Nanobody substitutions against a polymerase nucleotidyl transferase domain

The surface this nanobody covers combines an exposed group of helix phenylalanines with neighboring strands and loops that carry both acidic and nonpolar side chains. It belongs to a polymerase nucleotidyl transferase domain-containing protein from Alphaproteobacteria. All structures and binding changes here are computed, and none has been checked by measurement.

Target sequence: MTRDELLVKLRELKPWLEEQGIVNVRLFGSYARDEAGPDSDVDLLVEVVKPLGFRFFGVERELGDRLGARVEMGTRDEMPRLLWKVVSRDAVNV

Starting nanobody: QVQLVESGGGLVQPGRSLRLSCAASGYLKFIRQMAWYRQAPGKQRELVASILTDGETQYADSVKGRFTISRDNGKNTVYLQMNSLKPEDTAVYYCNVNQRDYWGQGTQVTVSS

Predicted complex (target, then binder):
Amino acid sequence: MTRDELLVKLRELKPWLEEQGIVNVRLFGSYARDEAGPDSDVDLLVEVVKPLGFRFFGVERELGDRLGARVEMGTRDEMPRLLWKVVSRDAVNV
Amino acid sequence: QVQLVESGGGLVQPGRSLRLSCAASGYLKFIRQMAWYRQAPGKQRELVASILTDGETQYADSVKGRFTISRDNGKNTVYLQMNSLKPEDTAVYYCNVNQRDYWGQGTQVTVSS
Repeated sequence: MTRDELLVKLRELKPWLEEQGIVNVRLFGSYARDEAGPDSDVDLLVEVVKPLGFRFFGVERELGDRLGARVEMGTRDEMPRLLWKVVSRDAVNV
Repeated sequence: QVQLVESGGGLVQPGRSLRLSCAASGYLKFIRQMAWYRQAPGKQRELVASILTDGETQYADSVKGRFTISRDNGKNTVYLQMNSLKPEDTAVYYCNVNQRDYWGQGTQVTVSS
């Protein structure tokens, strides 16, 4: 799956993510650089506008099932500071 | 690529306390949750306690009021304070990050009179 194909799928799923309280979705990592291989994760930086608590992991897994790929999703506060500097330059808005 | 190192286990008498520690290292894009699981001989691995980045916690019913999970955000470290230990708490204790299938060697806790 190419970056552009992934972005189309993510944009189709955006209303469902918003229903869960997940907004400002940005793609980063190998997919954002169009360098993804067969085992690459879909790496997403998001904002949460309503509490999900432990339900977050269920939403992450469901998104992965809908995309047919392993998803790793999280917020800026959960990201190491040095990685944030790299991600903030290269991230692609969904 | 993620390494988990558990410590703090031991042999103690019923009613005593132990404090477990786990350090996570390696490449981690996010640390959303840290957790403790345990596995007794002949049993499935079970969740003991978990803690989210915002401090929200969950506990197994069998340990509520006796065990306390905590974390050090700056060091990718999670702790389990185990008070009022019972023989039923005897198990190998494992830490976990983000509910992923990454496991260390664990630390043995044995509670025996």

Numbering runs sequentially along each chain, without an antibody scheme. At the start, binder K29 in CDR1 forms salt bridges with target D41, D43 and E72, and binder F30 lies against target F28, E72, M73, G74, E78 and M79. Binder R32 and Q33 meet target F57, while CDR2 gathers around target F54. Each mutant is made from the working design, the best so far, and compared with it. Substitutions always refer to the binder.

The K29W/E56W mutant should bind less tightly than the working design. In CDR1, W29 reaches target F28, V86 and V87 and hydrogen-bonds to D43, but the lysine's salt bridges are gone. In CDR2, W56 only grazes target F54, which the glutamate lay against. The added nonpolar contact probably does not repay the lost charge pairing.

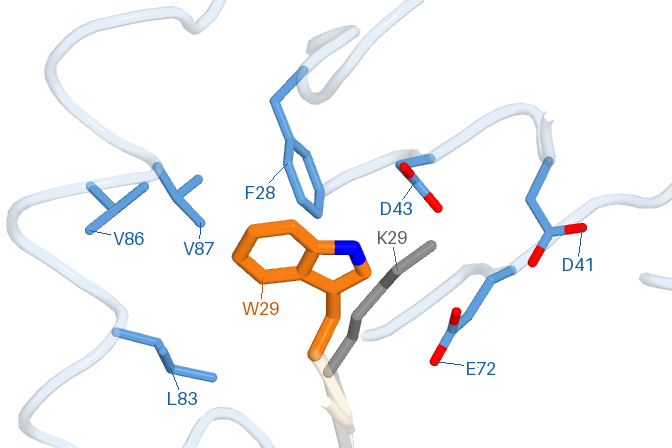
K29W is shown near target D41, D43, E72 and L83, with the old side chain gray, the new one orange and target residues blue. Dashes in these pictures mark polar contacts in a single prediction; the description keeps to bonds found in a majority of the models.

Given L52Q/E56A, the mutant is expected to fall far short of the working design. It has no reliable modelled placement. Binder L52 had covered target G53 and F54, and binder E56 had also touched F54, so a polar amide and a short methyl group may leave that ring poorly covered.

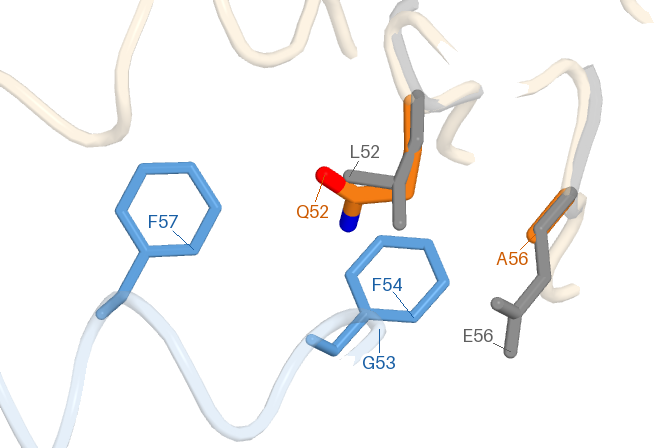
L52Q/E56A is overlaid on the earlier pose beside target G53, F54 and F57.

In predicted binding, I31K/Q58L is a large step backward, and the complex is again uncertain. Binder I31 had made a backbone-to-backbone hydrogen bond with target E78, and binder Q58 had rested on target F54. Lysine could in principle keep that bond, so the contacts do not explain the loss.

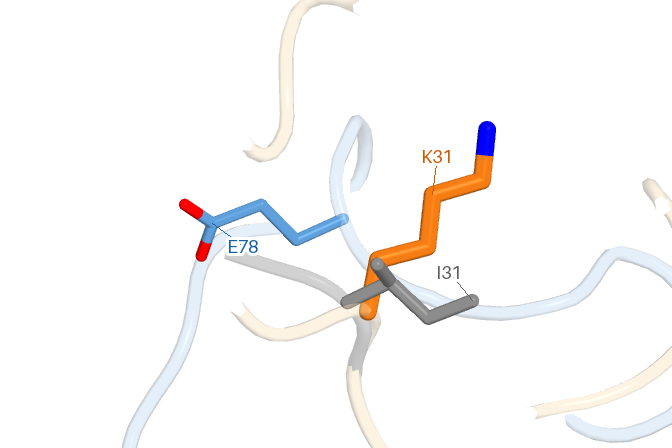
I31K is shown beside target E78.

The F30R/Q33K mutant should bind far less tightly, and no dependable pose emerges. Both substitutions put charge against nonpolar surface: position 30 beside target F28 and M79, and position 33 against target F54 and F57. The cost of burying either charge could be responsible.

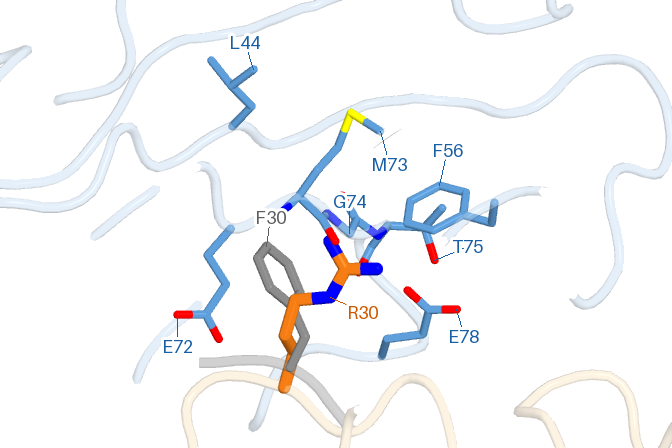
F30R is overlaid on the earlier pose near target E72, M73, G74 and E78.

Given L28F/R32K, the mutant is expected to surpass the working design. Binder F28 only brushes target P80 and L83, little more than the leucine did. Binder K32 keeps the arginine's contacts with target F56, F57 and E78, but moves its salt bridge from E78 to E60 and adds a hydrogen bond to the M73 backbone. That rearrangement is the likelier source of the gain, though it is not tested alone. Both substitutions are carried forward.

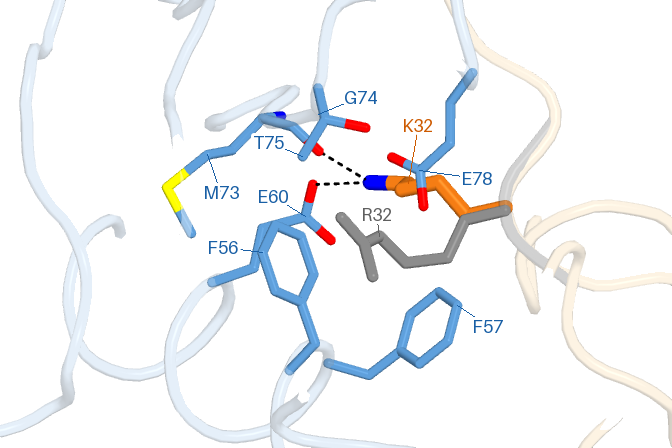
R32K is shown among target F56, F57, E60, M73 and E78.

In predicted binding, Q33M/L52F is an improvement. Binder M33 still meets target F54 and F57, and binder F52 still covers G53 and F54, but a thioether and an aromatic ring plausibly suit this greasy patch better. In CDR3, N98 gains contact with target F57 and Q99 with F54, while binder E56 loses its hold on F54. Both substitutions join the working design.

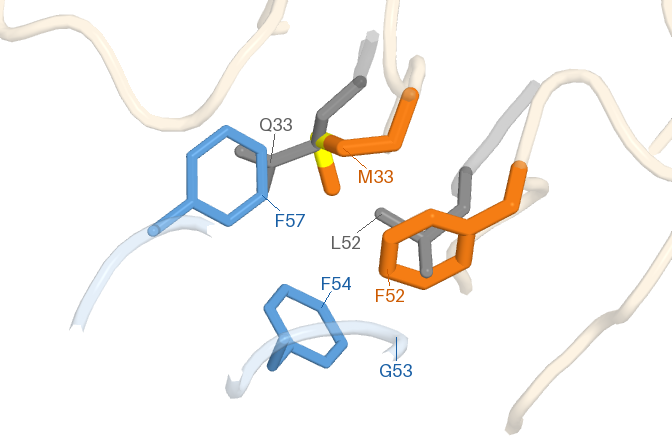
Q33M/L52F is shown against target G53, F54 and F57.

The F30N/T53H mutant should bind much more weakly, and its position on the target is unresolved. Asparagine is too small and polar to reproduce the broad contact of binder F30, which may account for this. Histidine also replaces a threonine that sat against target E78.

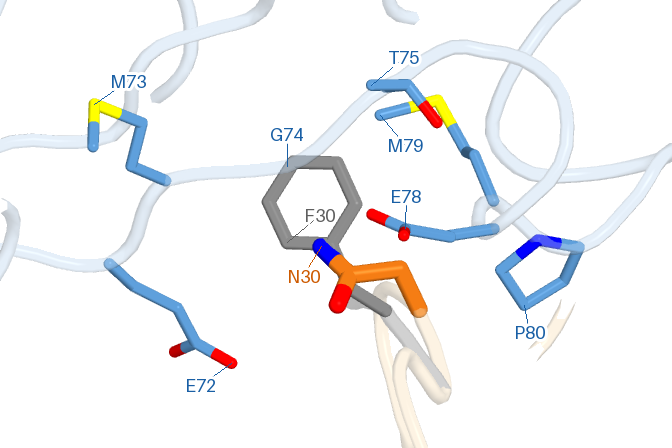
F30N is overlaid on the earlier pose near target M73, G74, E78 and M79.

Given F30L/K32D, the mutant is expected to fall well below the working design, with no trustworthy pose. Leucine removes the ring at position 30, and aspartate puts a negative charge where lysine paired with target E60, close to E78. Repulsion is a likely contributor.

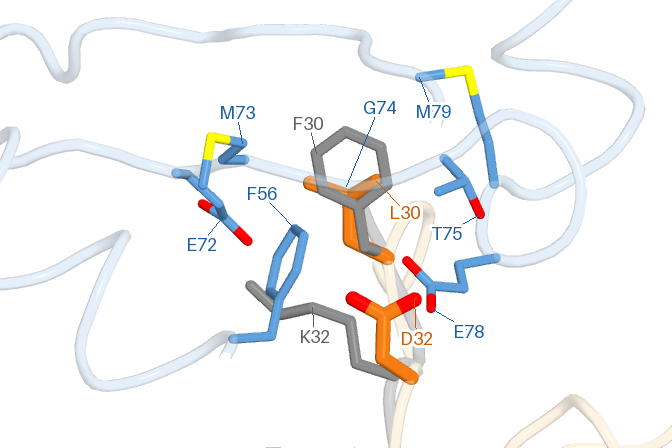
F30L/K32D is overlaid on the earlier pose near target F56, M73, E78 and M79.

In predicted binding, I31L/Q58V is neither a gain nor a loss, and it is not adopted. Binder L31 keeps the backbone bond to target E78, and binder V58 still touches target F54. Both positions appear to accept some variation.

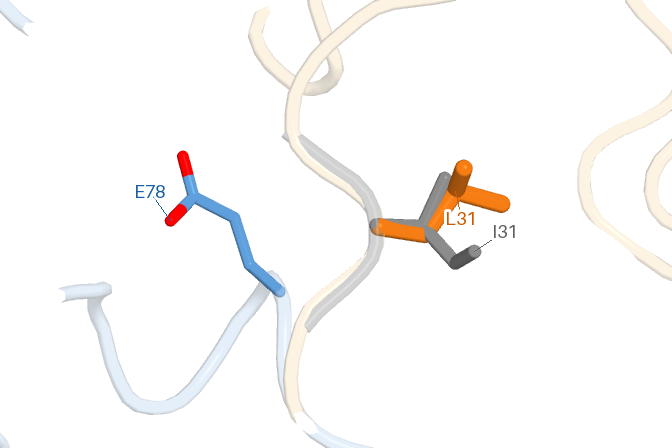
I31L is shown next to target E78.

The F30Q/M33G mutant should bind far less tightly. Binder Q30 trades the ring's packing for hydrogen bonds to the backbone of target T75 and D77, and G33 hardly reaches target F54 or F57. The backbone bond from binder I31 also disappears. New polar contacts from CDR3 to target E60 and R61 apparently cannot compensate.

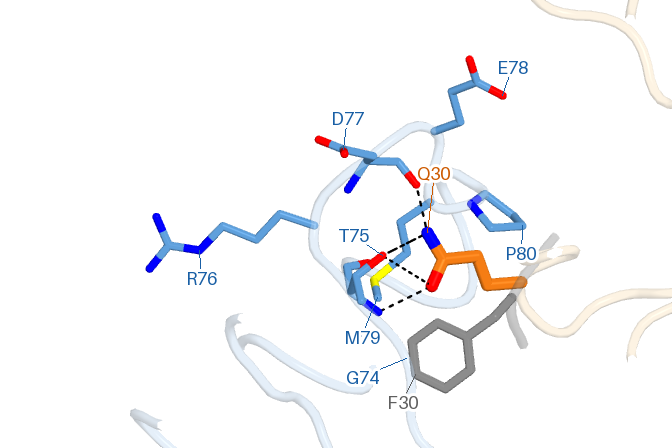
F30Q is shown near target T75, D77, E78 and M79.

Given F30W/S50K, the mutant is expected to fall far short. Binder W30 keeps the phenylalanine's contacts, reaches target L45 and hydrogen-bonds to the T75 backbone, yet binder I31 and K32 both lose their contacts with target E78. The larger ring may displace CDR1, while K50 in CDR2 brings a charge against target F54.

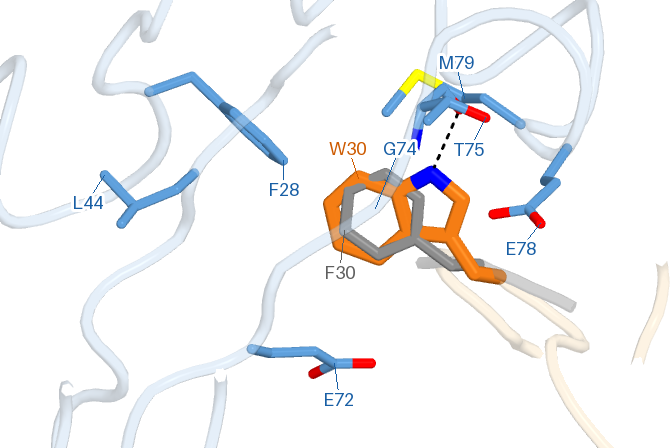
F30W is shown among target F28, E72, G74, T75, E78 and M79.

In predicted binding, F52Y/N98S is a major setback. Binder Y52 extends its contacts to target F56 and F57, whereas S98 retains only slight contact with F57. A hydroxyl among nonpolar rings may be costly, but the contacts do not clearly explain so large a drop.

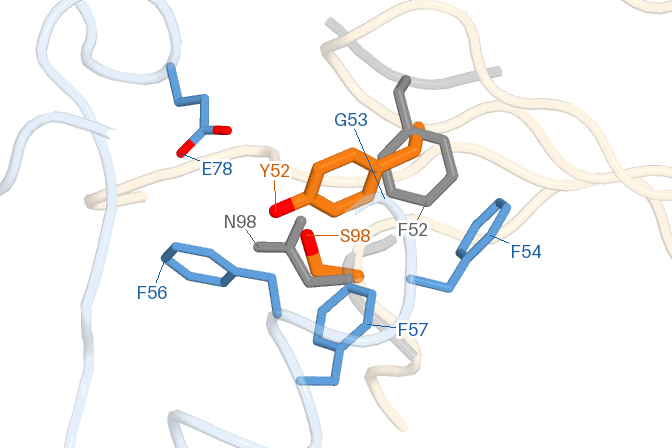
F52Y/N98S is shown with target G53, F54, F56 and F57.

The F52L/R100Y mutant should bind less tightly. Binder Y100 gains a hydrogen bond to target E72, which the arginine only skirted. With leucine back at 52, the contacts of binder N98 with target F57 and binder Q99 with target F54 vanish. They had arrived with F52, suggesting that its ring helps seat CDR3.

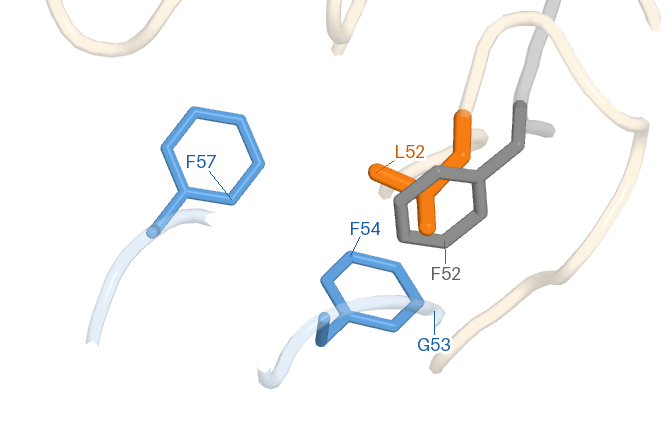
F52L is shown beside target G53, F54 and F57.

Given S50A/E56R, the mutant is expected to outdo the working design. Binder A50 touches target F54 as the serine did, without a hydroxyl to bury. Binder R56 lies against target P51, whereas the glutamate had no stable partner. Either could supply the gain, and both are kept.

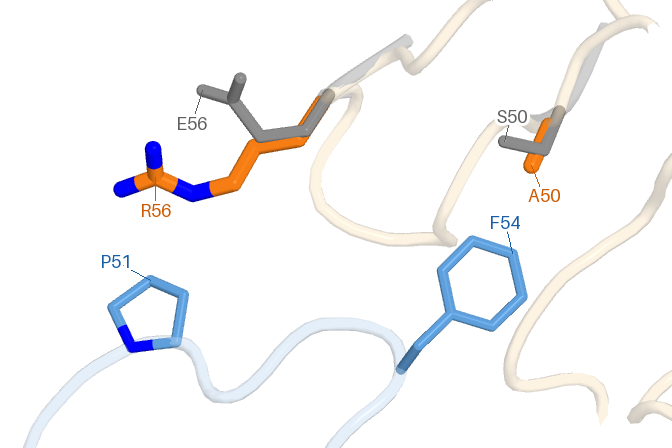
S50A/E56R is shown with target P51 and F54.

In predicted binding, A50R/Q58R is a large step backward. Binder R50 still meets target F54, but R58 loses it, as does binder framework residue L47. Binder N98 and Q99 also come away from target F57. As with lysine earlier, a long charged side chain at 50 may crowd the patch.

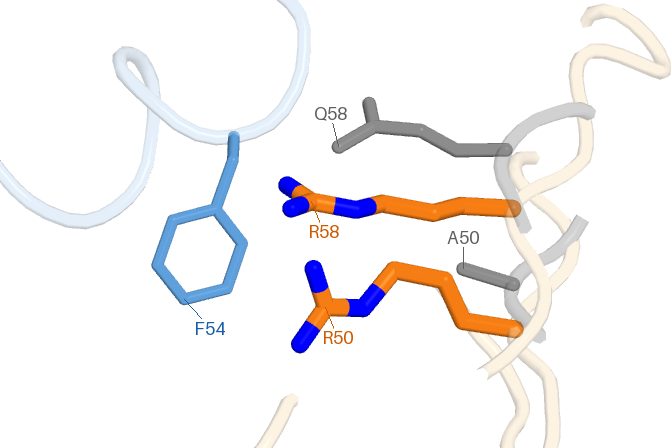
A50R/Q58R is shown around target F54.

The K29M/F30I mutant should bind much less tightly, and it finds no convincing pose. Methionine cannot form salt bridges with target D41, D43 and E72, and branched isoleucine lacks the flat face of phenylalanine. Either loss could unseat CDR1.

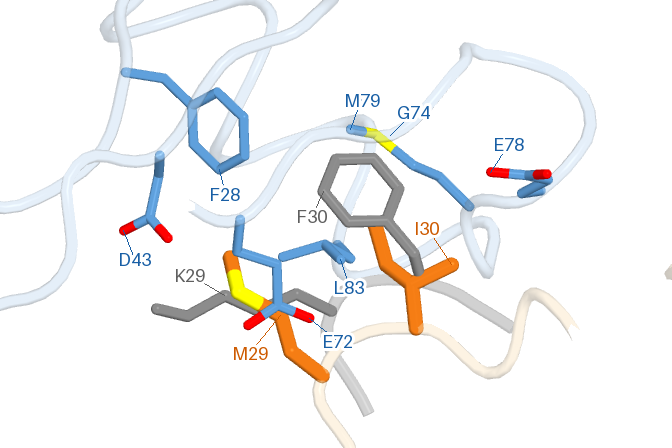
K29M/F30I is shown near target F28, D43, E72 and M79.

Given Y27S/F30L, the mutant is expected to fall far below the working design. Binder L30 retains only target M79, binder K29 loses its salt bridge to E72, and the backbone bond from binder I31 breaks. Since Y27 in CDR1 merely brushed target L83, the missing ring at 30 is the likelier cause.

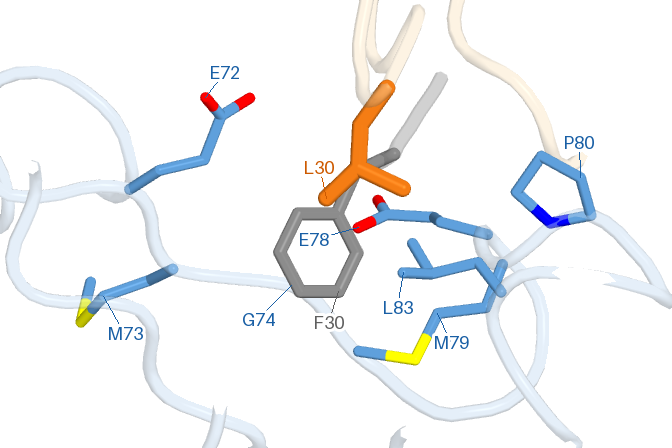
F30L is shown near target E72, G74, E78 and M79.

In predicted binding, Y27R/Q58N is about level with the working design, which stays unchanged. Binder R27 has no steady partner, and N58 keeps contact with target F54. The contacts of binder N98 with target F57 and binder Q99 with target F54 lapse without evident cost, so they are probably secondary.

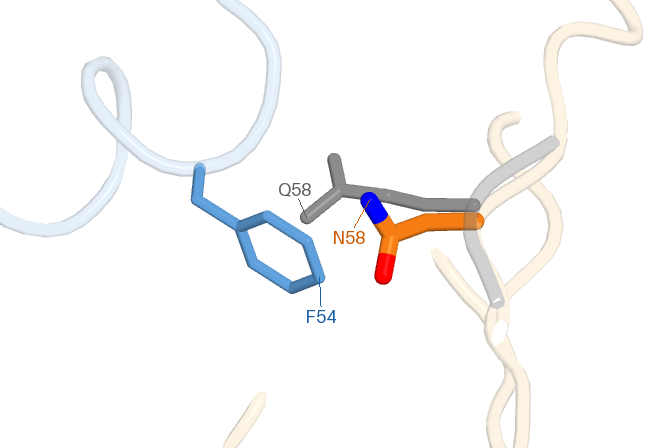
Q58N is shown beside target F54.

The R56W/N98L mutant should bind far less tightly. Binder W56 touches target G53 instead of P51, and binder L98 scarcely reaches target F57. These modest shifts do not account for the size of the loss.

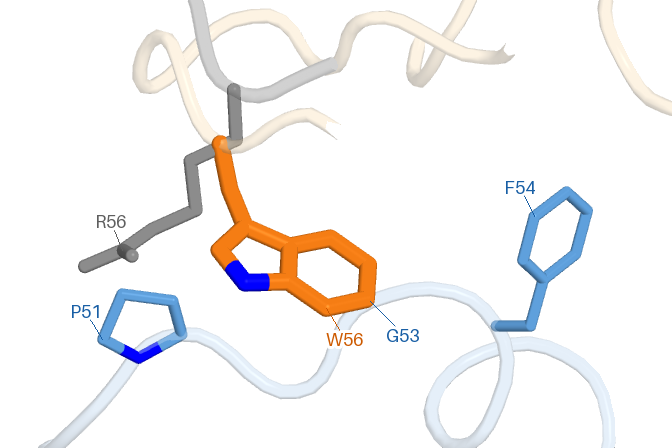
R56W is shown near target P51, G53 and F54.

The best design overall carries L28F/R32K/Q33M/S50A/L52F/E56R. It has a confidently modelled interface and is predicted to bind far better than the starting nanobody.

Final nanobody: QVQLVESGGGLVQPGRSLRLSCAASGYFKFIKMMAWYRQAPGKQRELVAAIFTDGRTQYADSVKGRFTISRDNGKNTVYLQMNSLKPEDTAVYYCNVNQRDYWGQGTQVTVSS

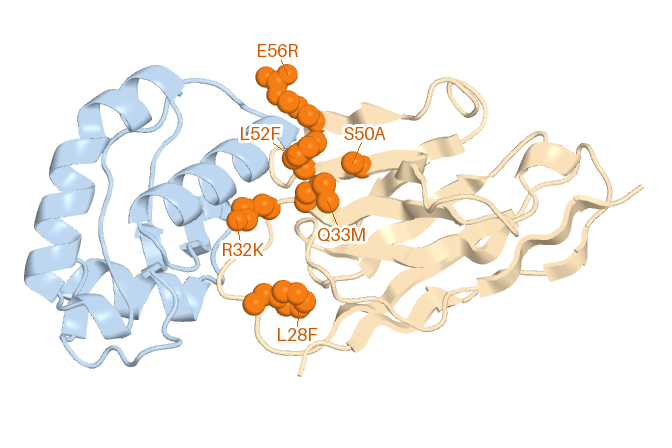
The whole final complex is shown with the target pale blue, the binder pale orange and side chains that differ from the start as orange spheres.

Because substitutions come in pairs, preferences at single positions remain inferences. The predictions favor an interface anchored by CDR1: lysine at 29 for target D41, D43 and E72, phenylalanine at 30 against the surface around G74 and M79, a backbone bond from 31 to E78, and lysine at 32 reaching E60 and the M73 backbone. Around target F54 and F57 they favor nonpolar residues of suitable size, with methionine at 33, alanine at 50 and phenylalanine at 52, flanked by arginine at 56 against target P51.

Binder positions 27 and 58 tolerate some change. The predictions argue against any tested replacement of binder F30, against removing the positive charge at 29 or reversing it at 32, and against placing charged side chains at 33 or 50, where they face the target's aromatic patch.